The target was a DUF1492 domain-containing protein, or possibly one domain of it, with this sequence: MGRNQTKADMLLKELKAIKTNTIELEKDIEATRGSVLSSPQWNDMKVSGGIKQSQTDKNVAIIDRCDTQIEQIQKNLKRKSEILKMIYQLEDKEHQNVLLAGYVNCETFDDACDSLKMSKAKYFTIKRKAIEKLNILI

Its site was mostly helical, with aromatic residues (Phe109, Tyr123, Phe124) among basic ones (Arg3, Lys120, Lys127, Arg128) and acidic ones (Glu107, Asp110, Glu132).

The starting design was an 80-residue minibinder: SRARRRARAAAEAMPPADLVDYADEAAEELENGLVSEANRQTQKGILSVLAERIEEVMRRLPPEETEELARARDRLRRLQ

All structures and effects on binding were computed with a model, not measured. Each mutant was made from the best design up to that point, called the parent sequence, and compared with it. All mutations were in the binder.

The first mutant combined Val35Thr, in a loop, with Asn39Asp, in helix 3. The starting binder could not be placed reliably on the target, so none of its residues had assignable contacts. For this pair, the model expected binding to hold about level. Placement remained uncertain, and the parent sequence was kept.

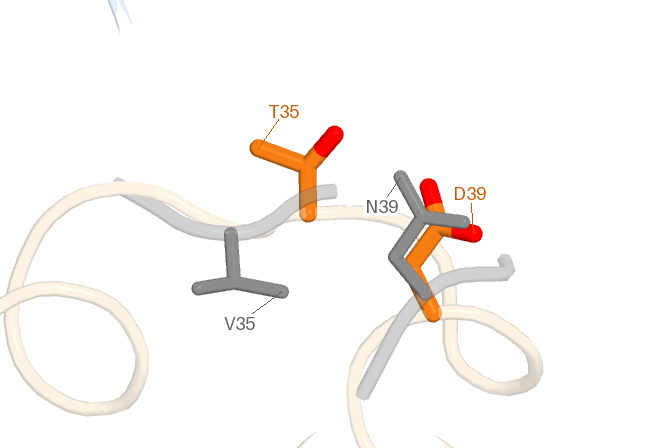
Val35Thr and Asn39Asp, with the old binder overlaid on the new pose, old side chains gray and new ones orange; target residues, blue in close-ups, are too distant to appear. Each close-up shows one of several predicted models, with close polar atoms joined by dashes; the discussion ignores those that don't recur across predictions.

Tyr22Ile exchanged an aromatic ring in helix 2 for a branched aliphatic group, while Ser36Asn put an amide in a loop. Relative to the parent sequence, the pair seemed to disfavor complex formation in the model. With no dependable structure to show why, both were dropped.

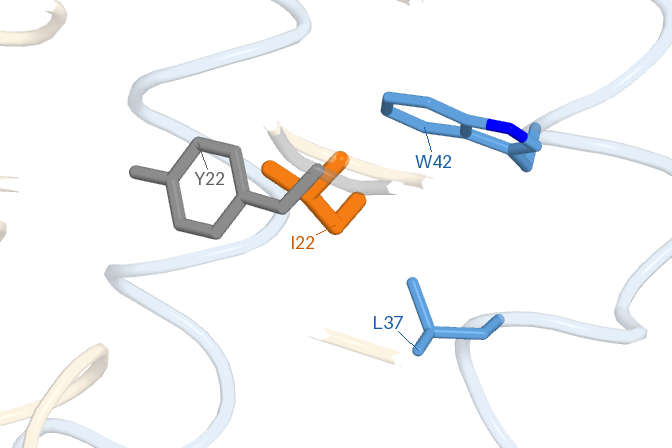
Tyr22Ile near target Leu37 and Trp42, with the old binder overlaid on the new pose.

Arg6Ile replaced a positive charge in helix 1 with a hydrophobic side chain. According to the model, it likely diminished binding. The binder's position stayed unresolved, and Arg6 was retained.

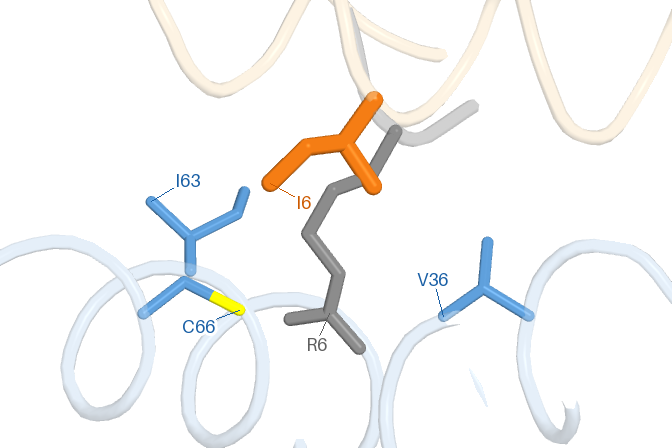
Arg6Ile near target Val36, Ile63 and Cys66, with the old binder overlaid on the new pose.

Glu28Arg reversed a charge in helix 2. Its predicted effect was to reduce binding. No trustworthy contacts emerged to explain this, and it was discarded.

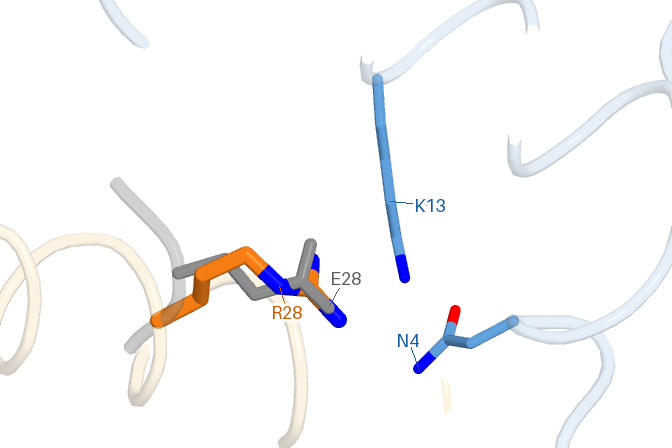
Glu28Arg with target Asn4 and Lys13.

Asp21Glu and Tyr22Trp enlarged neighboring helix 2 residues while keeping one acidic and the other aromatic. Once both were in place, the binder was expected to bind much as before. It still lacked a settled orientation, and neither was carried forward.

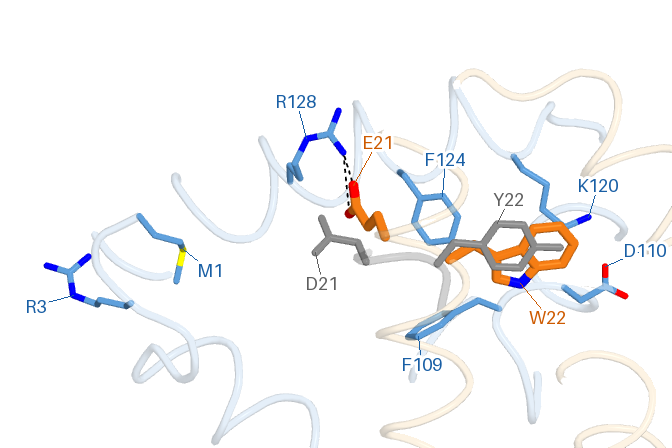
Asp21Glu and Tyr22Trp with target residues including Arg3, Phe109, Lys120 and Phe124.

Asp18Tyr in helix 2 and Glu68Leu in helix 4 each traded an acid for a more hydrophobic residue. With these introduced, predicted affinity fell. The complex was too uncertain to interpret, and both were set aside.

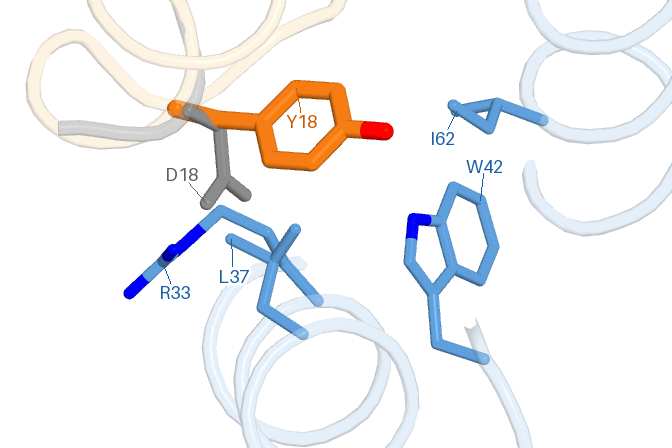
Asp18Tyr near target Arg33, Leu37, Trp42 and Ile62, with the old binder overlaid on the new pose.

Ala10Lys added a charge to helix 1, and Pro16Gly made the backbone of helix 2 more flexible. For this mutant, the model expected binding to fall. It offered no reliable geometry to account for the loss, and the parent sequence stood.

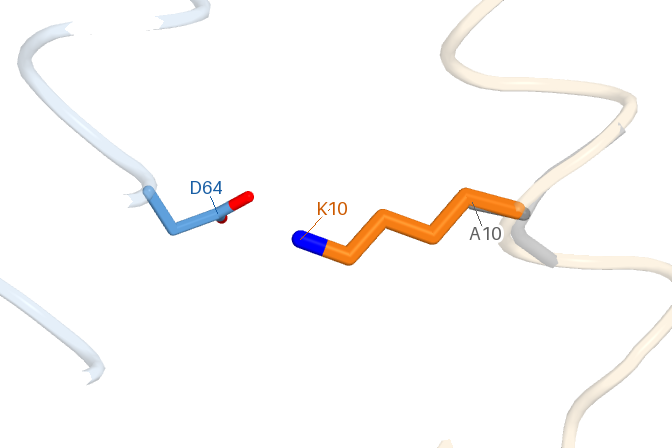
Ala10Lys near target Asp64, with the old binder overlaid on the new pose.

Glu25Asp shortened an acid in helix 2, and Ser36Thr added a methyl group in a loop. Compared with the parent sequence, they appeared to leave modelled complex formation about unchanged. Docking remained ambiguous, and neither was kept.

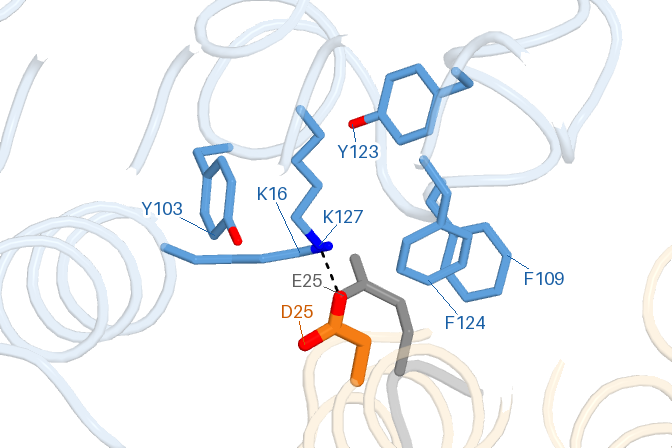
Glu25Asp with target residues including Phe109, Tyr123, Phe124 and Lys127.

Asp21Lys turned a helix 2 acid into a base. From what the model said, it likely weakened binding. Again no contacts could be trusted, and Asp21 stayed.

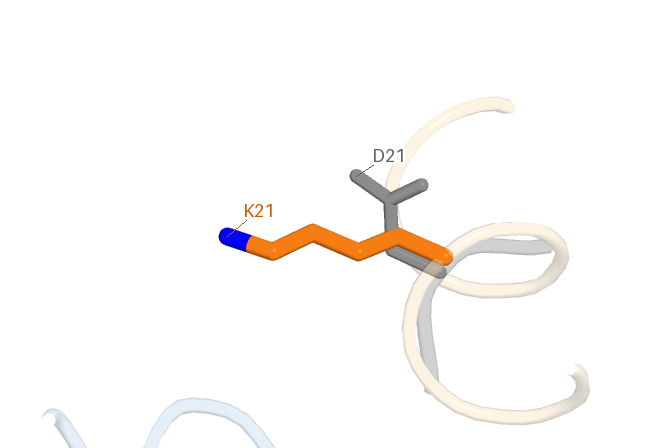
Asp21Lys, with the old binder overlaid on the new pose and no target residue near enough to draw.

Gln43Lys gave a positive charge to a helix 3 position with no known partner. What it did, in the prediction, was boost binding greatly. The binder now took up a well-defined position, with its Lys43 forming a salt bridge to target Asp110. That charge pair probably helped fix one orientation, in which helix 2 lay across the target's aromatic patch. This mutant became the parent sequence.

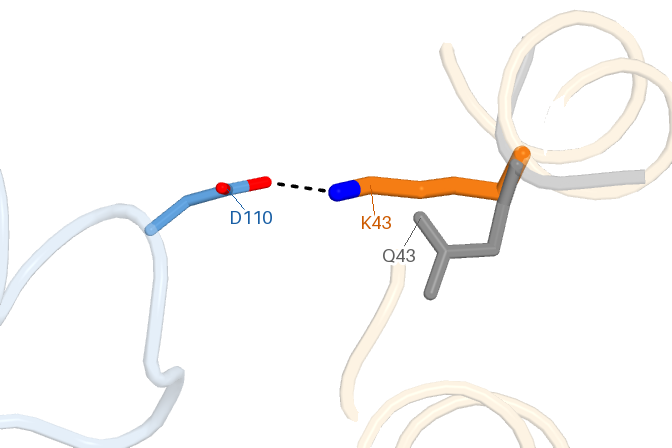
Gln43Lys with target Asp110, the old binder overlaid on the new pose.

Met14Glu was paired with Glu68Gln. The loop residue Met14 had rested against target Lys120 and Ala121, and Glu68, in helix 4, against target Gly2. Once these were made, the binder was predicted to bind far more loosely. Its defined placement was lost too. A carboxylate may have been a poor substitute for methionine's nonpolar packing, although Glu68Gln could have contributed. Both were rejected.

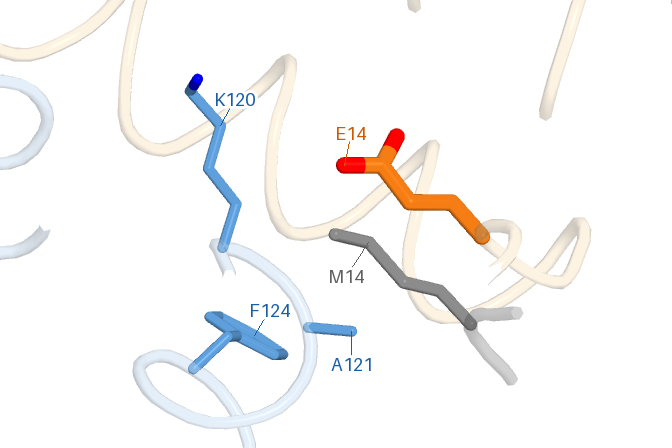
Met14Glu with target Lys120, Ala121 and Phe124.

Tyr22Phe removed the hydroxyl from a helix 2 ring that nestled against target Phe109, Lys120 and Phe124. With it introduced, computed affinity fell sharply. Phenylalanine touched the same residues, so the contacts did not explain the drop. A polar group on the ring may have mattered, which would fit the earlier tryptophan and isoleucine results, though those came from double mutants of uncertain placement. Tyr22 was retained.

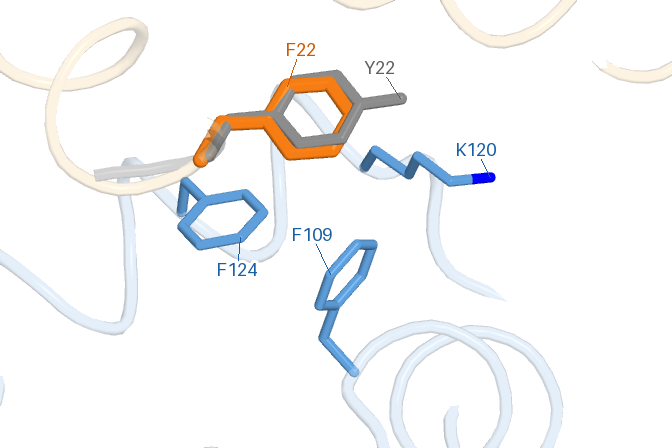
Tyr22Phe with target Phe109, Lys120 and Phe124.

Ala10Glu and Glu25Tyr came together. In helix 1, Ala10 had touched target Lys120; in helix 2, Glu25 had lain against target Phe109 and Phe124 and formed a salt bridge with Lys127. For this pair, the model expected binding to fall steeply. Glu10 kept its contact and hydrogen-bonded to the backbone of target Lys120. Tyr25 hydrogen-bonded to target Tyr103 and contacted Phe109, Phe124 and Lys127, while binder Asp21 took up a salt bridge to that lysine. These gains perhaps failed to make up for the acid lost at position 25, but neither mutation was tested alone. Neither was kept.

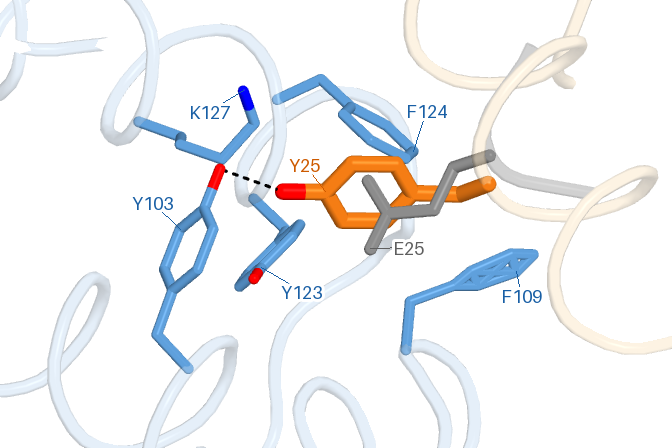
Glu25Tyr with target Tyr103, Phe109, Tyr123, Phe124 and Lys127.

Ala17Glu and Glu29Gln both lay in helix 2. The backbone of Ala17 had hydrogen-bonded to target Arg128, while Glu29 had contacted target Thr108 and Phe109 and hydrogen-bonded to the latter's backbone. Relative to the parent sequence, the pair was predicted to favor complex formation. Glu17 lay along target Arg128 and formed a salt bridge with it, despite the like charge of target Glu132 nearby. Gln29 kept the old contacts and added a hydrogen bond to target Asp110. Elsewhere, binder Asp21 paired with target Lys127, and binder Leu34 reached target Thr108. The benefit plausibly came from better charge matching near Arg128, Asp110 or both. The two mutations joined Lys43 in the parent sequence.

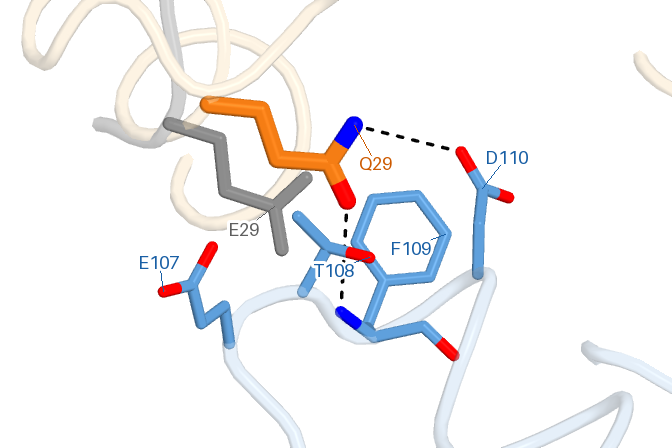
Glu29Gln with target Glu107, Thr108, Phe109 and Asp110.

Gln29Ala cut back the glutamine that had engaged target Thr108, Phe109 and Asp110. By the model's account, it likely had little effect on binding. Alanine only grazed Thr108 and lost the hydrogen bonds, while binder Leu34 gained contact with target Glu107. The glutamine's interactions thus seemed dispensable, or were offset by that adjustment. The parent sequence kept Gln29.

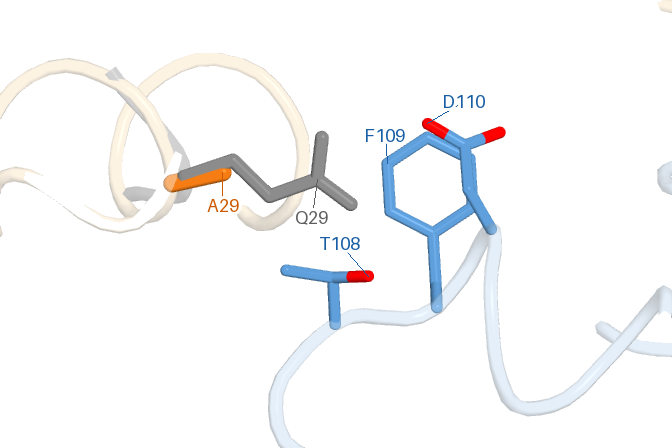
Gln29Ala with target Thr108, Phe109 and Asp110.

Asp21Tyr was combined with Arg71Glu. In helix 2, Asp21 had formed salt bridges with target Arg3 and Lys127 and leaned on Phe124; Arg71, in helix 4, had no consistent partner on the target. Their computed effect was to reduce binding greatly. Tyr21 instead touched target Asn4, Arg128 and Ile131 and hydrogen-bonded to Asp9, while Glu71 paired with target Arg3. Among other shifts, binder Arg75 came near the like-charged Arg3, and binder Asp18, Gln29 and Leu34 lost interactions with target Phe124, Asp110 and Thr108, respectively. A bulky ring in place of a well-paired acid may have disturbed the interface. The earlier glutamate and lysine mutants at position 21 loosely supported a preference for an acid, but Arg71Glu could have shared the blame. Both mutations were dropped.

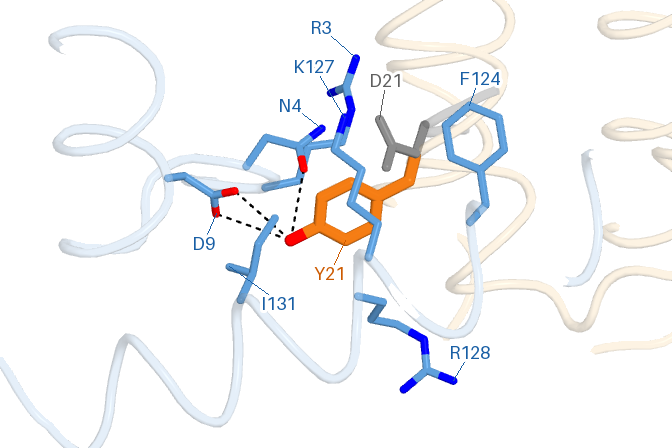
Asp21Tyr with target Arg3, Asn4, Asp9, Phe124, Lys127, Arg128 and Ile131.

The best design carried Ala17Glu, Glu29Gln and Gln43Lys, and was predicted to bind far better than the start, through a confidently modelled interface: SRARRRARAAAEAMPPEDLVDYADEAAEQLENGLVSEANRQTKKGILSVLAERIEEVMRRLPPEETEELARARDRLRRLQ

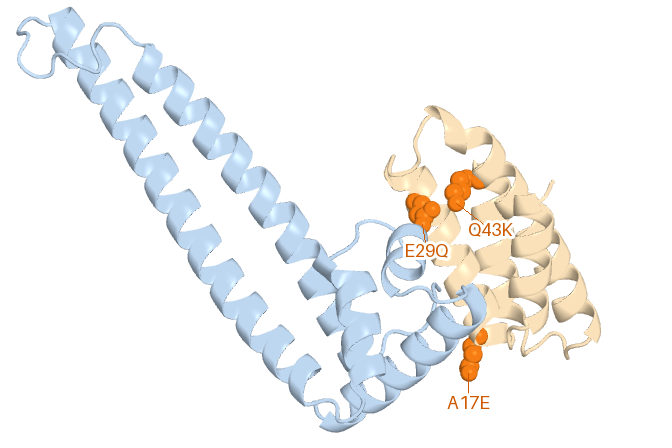
The final complex, with the target pale blue, the binder pale orange and side chains that differ from the start as orange spheres.

Overall, the predictions favored a binder that covered the target's aromatic patch and matched the charges around it. Lysine at binder position 43, opposite target Asp110, gave the only gain traceable to a single mutation. Helix 2 carried most of the interface, with acids at 17 and 18 facing target Arg128, acids at 21 and 25 facing Lys127, and Tyr22 against Phe109, Lys120 and Phe124. Binder Met14 added nonpolar packing on target Lys120 and Ala121, and binder position 29 accepted either neutral residue tried, glutamine or alanine. The predictions argued against phenylalanine at 22 and, less certainly because the evidence came from double mutants, against an acid at 14 or tyrosine in place of the acids at 21 and 25.